The target is a carbohydrate isomerase: MSLYVIVAVRKESVSGHIAYVRLGQAVRGVPGWISEPMTAAASEVVELIKGGAEVETAISVDGLTVASRAVRVLVDDDGREHLASAPVPSSTQHTLFDLPEF

The starting design is a 76-residue minibinder: DKNNKIYFTIFPFNISGREIIFIGPELKSEEELEEYAKKVVKAIKKIMLEQNGKVDEKEFKELVEEVERKVELLKQ

The predicted pose of the binder on its target:
Amino acid sequence: MSLYVIVAVRKESVSGHIAYVRLGQAVRGVPGWISEPMTAAASEVVELIKGGAEVETAISVDGLTVASRAVRVLVDDDGREHLASAPVPSSTQHTLFDLPEF
Amino acid sequence: DKNNKIYFTIFPFNISGREIIFIGPELKSEEELEEYAKKVVKAIKKIMLEQNGKVDEKEFKELVEEVERKVELLKQ
């Protein structure tokens, strides 16, 4: 079962929404990337999520890359779909928007 | 051969009911893998503190043993 992981983002300058991501693919329990992170449009990730794919963000913990927070699709007032981090009951505020920009 | 082996690590763990997945860099030797594993152990402790406010010593010991098992699998 494949897992998609976002490691970096590019934000749209006017709206602040995620326009592009660096998206890698892995399998739980299998070392290494199936697909090394590559640039994908946010709309491609939206379609993956709507199709049932698991997408998570990578965060930094003591300099290590850790995937732990799911990515969801939100719909804004204009009816447009955008990426966001799922809420978690944690004191940490690491979200999709806190990832390195490219 | 082991001297030229490259390790990619994707380490999923269940920490207090939440899945935490460590995504390792490219590691070039068993030494680098072991150093990475020590960092993973430290990060697990930090995550437990952030999520739970404390470190359950039994759970931490079990997670350390899991790190050790995953390291041995990568050496094979």

The site includes a target strand running from Leu64 to Arg69, neighbouring Val61 and Asp62, and a loop from Val27 to Trp33. The binder's second strand pairs with that target strand, while its first helix lies over Val61 and Leu64. All structures and binding outcomes here come from computation, not measurement.

## Trial 1: Positions 10 and 20

Given Ile10→Asn and Ile20→Phe, the model expects improved binding. In a binder loop, Ile10 rests against target Ala26, whereas Asn10 hydrogen-bonds to the backbone of target Val30 and Gly32, a job no hydrocarbon side chain can do. On the second strand, Phe20 lies against target Val66 and Ser68, which Ile20 only grazes. Either mutation could be responsible, and both carry forward into the incumbent, the best design so far.

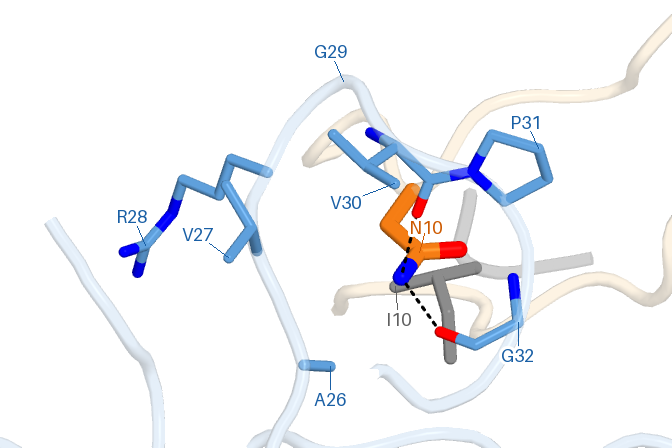
Ile10→Asn beside target Ala26 through Gly32, with the old side chain gray, the new one orange and the target blue. Here and below, any dashes link polar atoms that lie close in one sampled model; the text follows the consensus of the predictions, so the two can differ.

## Trial 2: Position 20

Against the incumbent, Phe20→Val likely loses on binding. Valine hardly reaches target Val66 and Ser68, and binder Arg18 and Glu19 lose their hydrogen bonds to Ser68. The larger ring probably both covers this surface and steadies the neighbouring strand, so Phe20 stays.

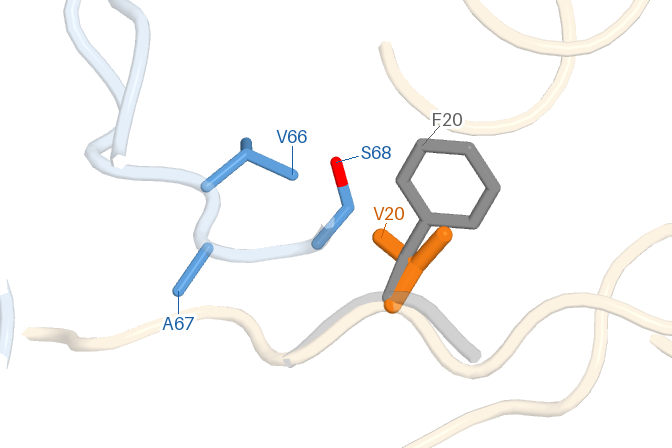
Phe20→Val beside target Val66, Ala67 and Ser68.

## Trial 3: Positions 10 and 21

Under Asn10→Ile and Ile21→Ala, predicted binding is far worse. Ile10 gives up the hydrogen bonds to the target loop. Ala21 keeps the strand's backbone bond to target Ala67 but no longer touches target Arg28, whose salt bridge with binder Glu19 also disappears. Both losses could matter, and neither mutation is kept.

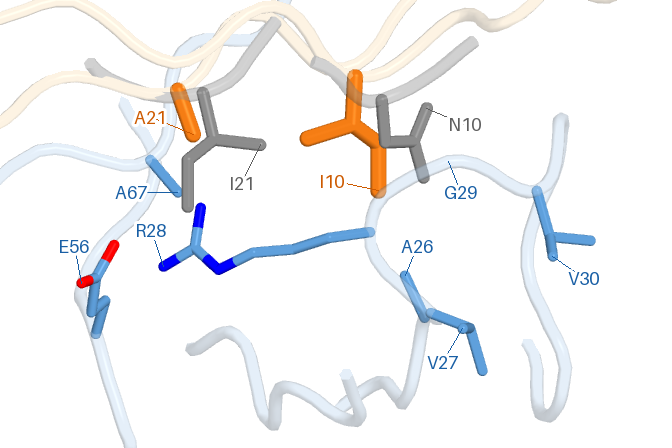
Asn10→Ile and Ile21→Ala with target Ala26 through Val30, Glu56 and Ala67.

## Trial 4: Positions 10, 20 and 43

The sequence containing Asn10→Ile, Phe20→Ile and Ala43→Asn is predicted to bind far more loosely. It undoes both gains from the first trial and puts a polar amide where the binder helix meets target Val61. The model cannot place this variant reliably, so there are no new contacts to interpret. The incumbent stands.

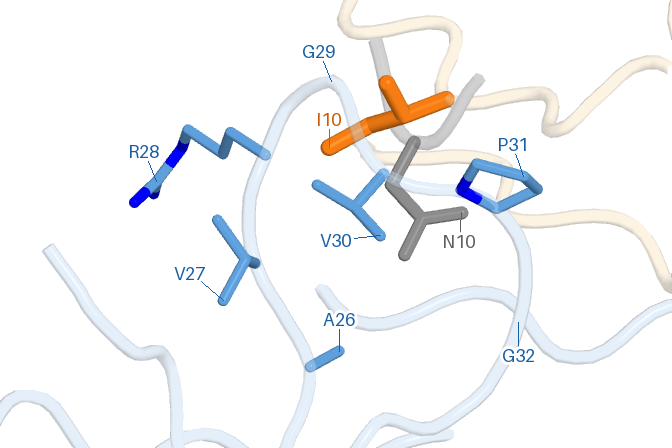
Asn10→Ile near target Ala26 through Gly32, with the variant laid onto the earlier design's pose.

## Trial 5: Positions 8, 21 and 45

Given Phe8→Gly, Ile21→Leu and Lys45→Tyr, the model expects stronger binding. Leu21 keeps isoleucine's contact with target Arg28 and its backbone bond to target Ala67. Binder loop position 8 only skims the target before and after, and helix position 45 has no lasting contact either way.

The gains appear elsewhere: binder Ile23 now meets target Ala26, and binder Glu26 meets target Pro31. The binder may settle a little differently, but the contacts do not say which mutation helps. All three join the incumbent.

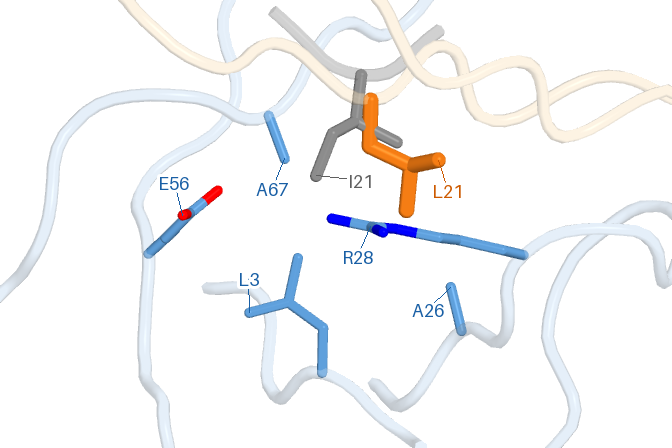
Ile21→Leu among target Leu3, Ala26, Arg28, Glu56 and Ala67.

## Trial 6: Positions 23 and 24

Against the incumbent, Ile23→Thr with Gly24→Ile likely loses heavily on binding. Just past the binder's second strand, Ile23 nestles among target Val5, Ala26, Gly32, Trp33 and Thr65, while Gly24 forms a backbone hydrogen bond with target Gly32. The variant has no trustworthy pose and is dropped. Threonine may be too polar for this largely greasy pocket, or isoleucine too bulky where glycine approaches the target.

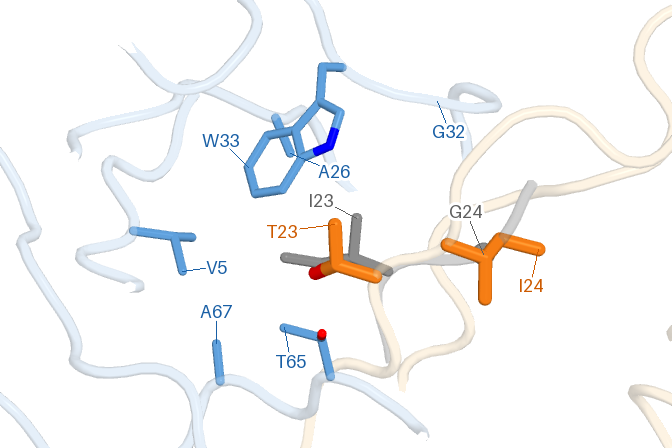
Ile23→Thr and Gly24→Ile with target Val5, Ala26, Gly32, Trp33 and Thr65.

## Trial 7: Positions 20, 23 and 43

Under Phe20→Ile, Ile23→Val and Ala43→Ser, modelled binding is much weaker. Binder position 20 loses target Val66, and the shorter Val23 loses target Val5 and Gly32. Ser43 adds a hydrogen bond to the backbone of target Val61, yet that does not rescue the set. Reduced hydrophobic packing is a plausible cause, and none of the three is kept.

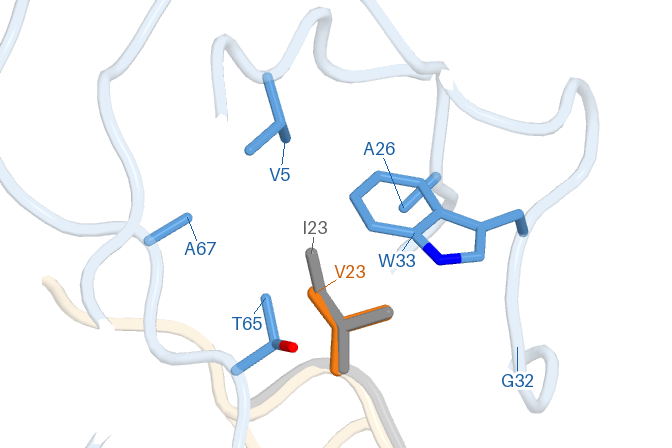
Ile23→Val among target Val5, Ala26, Gly32, Trp33 and Thr65.

## Trial 8: Positions 8, 10 and 20

The sequence containing Gly8→Lys, Asn10→Ile and Phe20→Val is expected to bind much more loosely. In the incumbent, Asn10 hydrogen-bonds to the backbone of target Val27, Gly29, Val30 and Gly32. Neither Ile10 nor Lys8 holds a stable contact. Val20 still meets target Val66 and Ser68, though binder Arg18 loses its bond to Ser68. Release of the target loop looks like the main cost, and the variant is discarded.

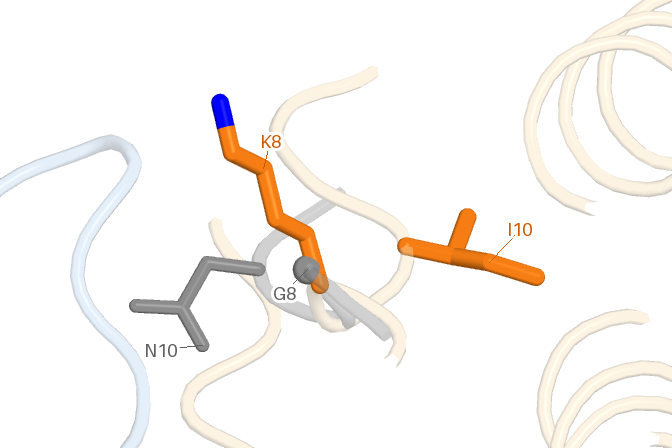
Asn10→Ile and Gly8→Lys, with the old binder laid onto the new pose and no target residue near enough to draw.

## Trial 9: Position 43

Given Ala43→Glu, the model expects sharply diminished binding. On the binder helix, alanine sits against target Val61. Glutamate touches target Leu64 as well, but binder Lys46 stops packing against target Val61 and Asp62. The likely trouble is a carboxylate pressed onto hydrophobic side chains near the acidic Asp62, where extra contact need not be favorable. Ala43 stays.

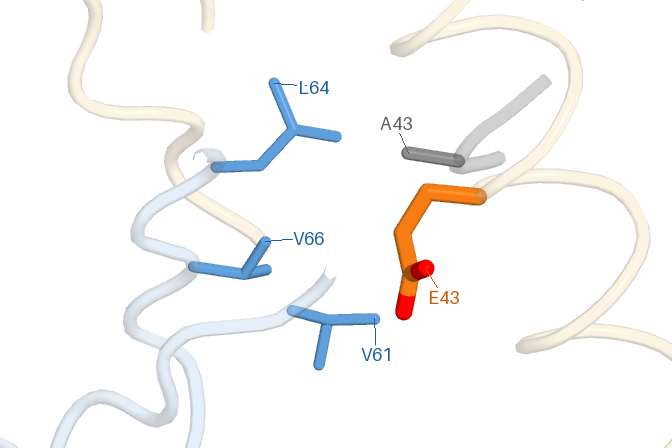
Ala43→Glu beside target Val61, Leu64 and Val66.

## Trial 10: Positions 10, 18 and 39

Against the incumbent, the combination of Asn10→Ile, Arg18→Lys and Lys39→Glu likely loses by a wide margin. Ile10 merely brushes the target loop. On the binder strand, Lys18 touches target Ser68 without arginine's hydrogen bond. On the helix, Glu39 keeps the contact with target Leu64 but reverses the charge. The missing hydrogen bonds may explain the drop, and the incumbent is unchanged.

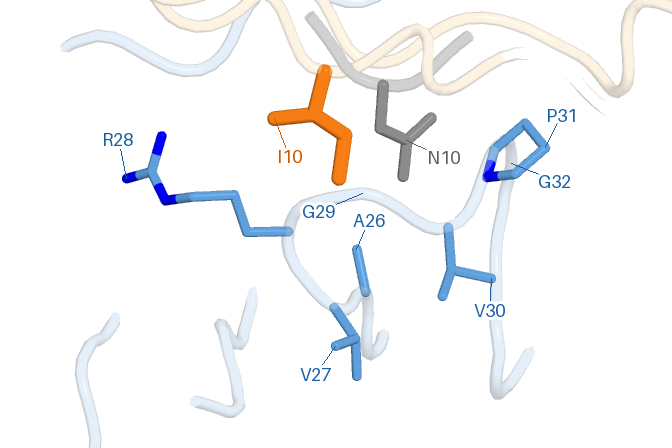
Asn10→Ile alongside target Ala26 through Gly32.

## Trial 11: Position 22

Under Phe22→Val, computed binding is worse. Both side chains reach target Leu64 and Val66 from the binder's second strand. Nearby, binder Lys39 loses target Leu64, binder Ile47 gains target Ile59 and Val66, and binder Glu19 comes close to the like-charged target Glu56. The picture is mixed, but valine probably fills this hydrophobic patch less fully. Phe22 is retained.

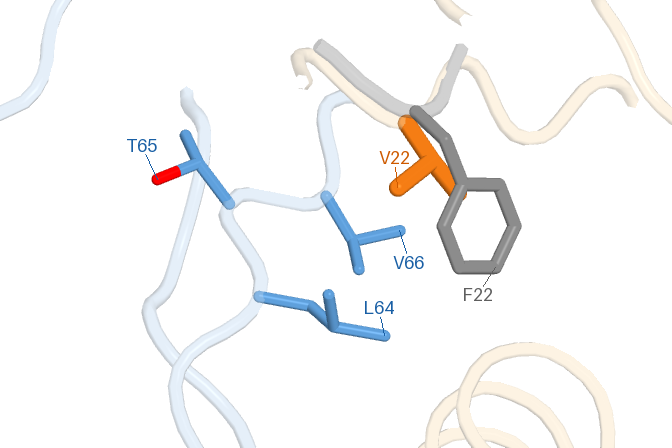
Phe22→Val beside target Leu64, Thr65 and Val66.

## Trial 12: Positions 8, 12 and 23

The sequence containing Gly8→Leu, Pro12→Glu and Ile23→Gln is predicted to bind far less tightly. It replaces the first-strand proline that leans on target Arg28, adds bulk near target Pro31, and offers an amide to the pocket by target Trp33. Burying that amide could be costly, but with no dependable pose the cause remains open. All three mutations are dropped.

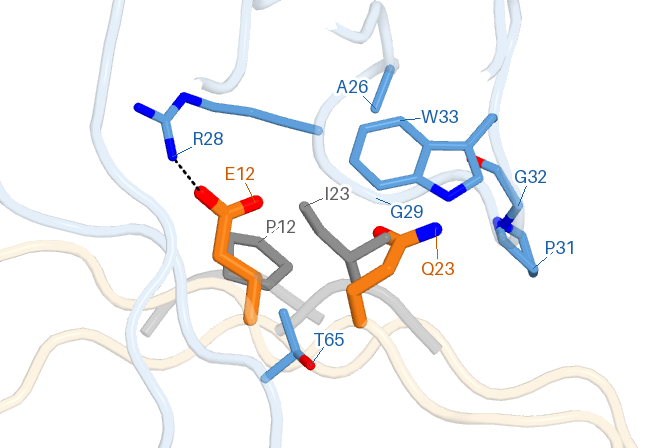
Ile23→Gln and Pro12→Glu with target Ala26, Arg28, Pro31, Trp33 and Thr65.

## Trial 13: Positions 10, 23 and 39

Given Asn10→Asp, Ile23→Leu and Lys39→His, the model expects greatly reduced binding. Asp10 loses the hydrogen bonds to the target loop, plausibly because it has asparagine's shape but no side-chain donor for backbone carbonyls. Leu23 keeps target Val5, Trp33 and Thr65 while losing Ala26 and Gly32. A new hydrogen bond from His39 to target Asp62 does not make up the difference, and the incumbent remains.

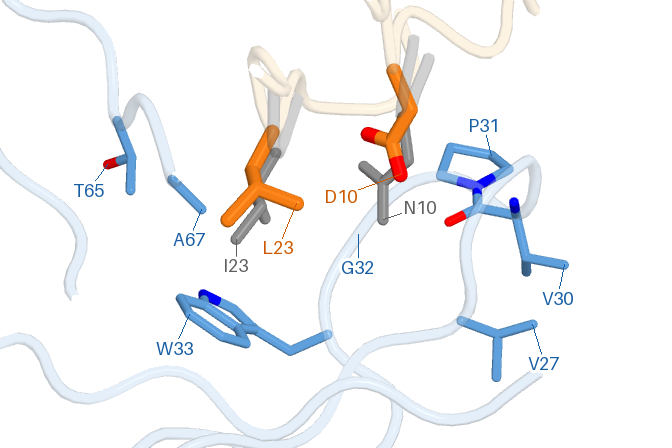
Ile23→Leu and Asn10→Asp with target Val27, Val30 through Trp33, and Thr65.

## Trial 14: Position 26

Against the incumbent, Glu26→Ser likely wins on binding. Glutamate in this binder loop rests on target Pro31, which serine scarcely touches. Meanwhile, binder Asn10 gains a backbone-to-backbone hydrogen bond with target Val30. The smaller residue may let the two proteins' loops fit together better. Ser26 carries forward.

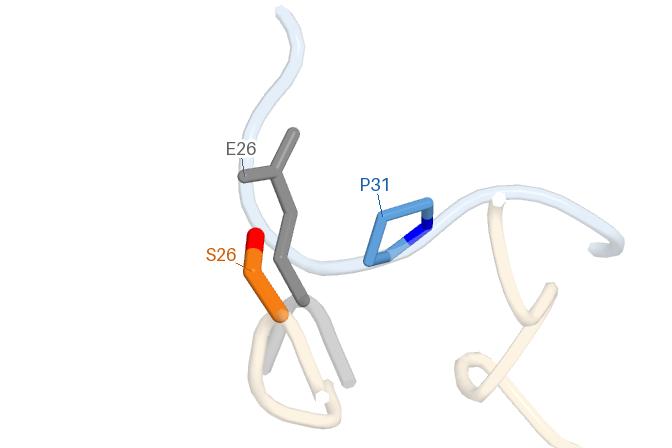
Glu26→Ser next to target Pro31.

## Trial 15: Position 10

Under Asn10→Ile, predicted binding is far worse. The whole hydrogen-bond network with the target loop gives way to simple contact with target Gly29. Binder Pro12 also loses target Arg28, and binder Ile23 loses target Gly32 and Trp33. Because the mutation stands alone, this is the clearest evidence for Asn10, which seems to anchor the surrounding interface too. It stays.

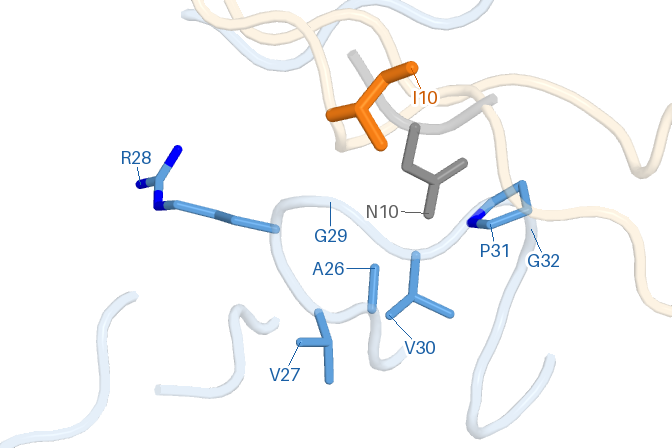
Asn10→Ile with target Ala26 through Gly32.

## Trial 16: Positions 19, 22 and 23

The sequence containing Glu19→Asn, Phe22→Trp and Ile23→Ser is expected to bind far more weakly. In the incumbent, Glu19 makes a backbone hydrogen bond to target Ser68, Phe22 covers target Leu64 and Val66, and Ile23 fills the pocket by target Trp33. Serine could leave that pocket underfilled, or tryptophan could crowd its patch, but the pose is too uncertain to tell. None is adopted.

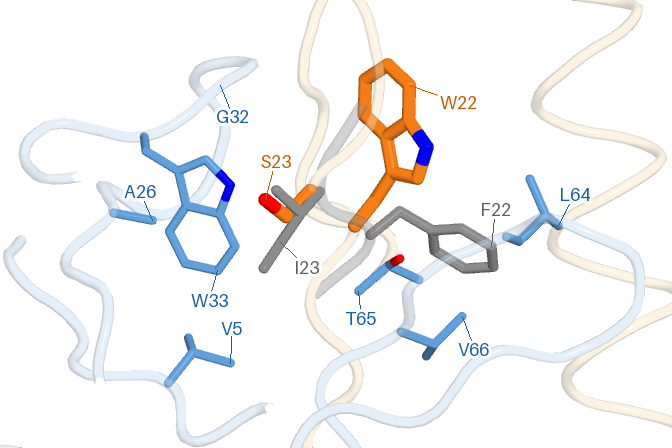
Ile23→Ser and Phe22→Trp with target Val5, Trp33, Leu64, Thr65 and Val66.

## The resulting design

The best design overall is the incumbent from trial 14: DKNNKIYGTNFPFNISGREFLFIGPSLKSEEELEEYAKKVVKAIYKIMLEQNGKVDEKEFKELVEEVERKVELLKQ

It carries Phe8→Gly, Ile10→Asn, Ile20→Phe, Ile21→Leu, Glu26→Ser and Lys45→Tyr. Its predicted binding is far better than the starting design's, and the model is confident in the interface.

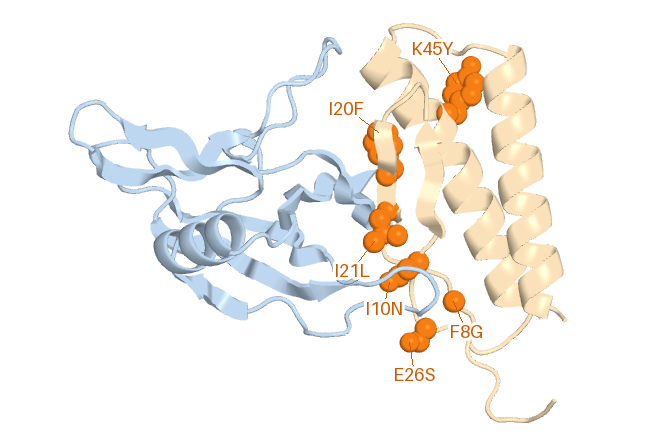
The final complex, with the target pale blue, the binder pale orange and side chains that differ from the start as orange spheres.

## What this target wants

The predictions favor a binder that pairs its backbone with target Thr65 and Ala67 and also grips the target's Val27 to Gly32 loop. The best-supported choice is asparagine at binder position 10, whose neutral amide can hydrogen-bond to that loop's backbone. Phenylalanines at binder positions 20 and 22 cover target Leu64, Val66 and Ser68, and each outperforms valine in a direct comparison. Small residues are favored at two other binder positions: alanine at 43, against target Val61, and serine at 26.

Isoleucine looks best for binder position 23, in the pocket by target Val5 and Trp33, although every replacement comes with other mutations. Binder Arg18, Leu21 and Gly24 add contacts whose value is not isolated, as does the salt bridge from binder Lys46 to target Asp62.

The predictions argue against isoleucine at binder position 10, shrinking either phenylalanine, and glutamate at 43. More tentatively, they also disfavor aspartate at 10 and smaller or polar side chains at 23.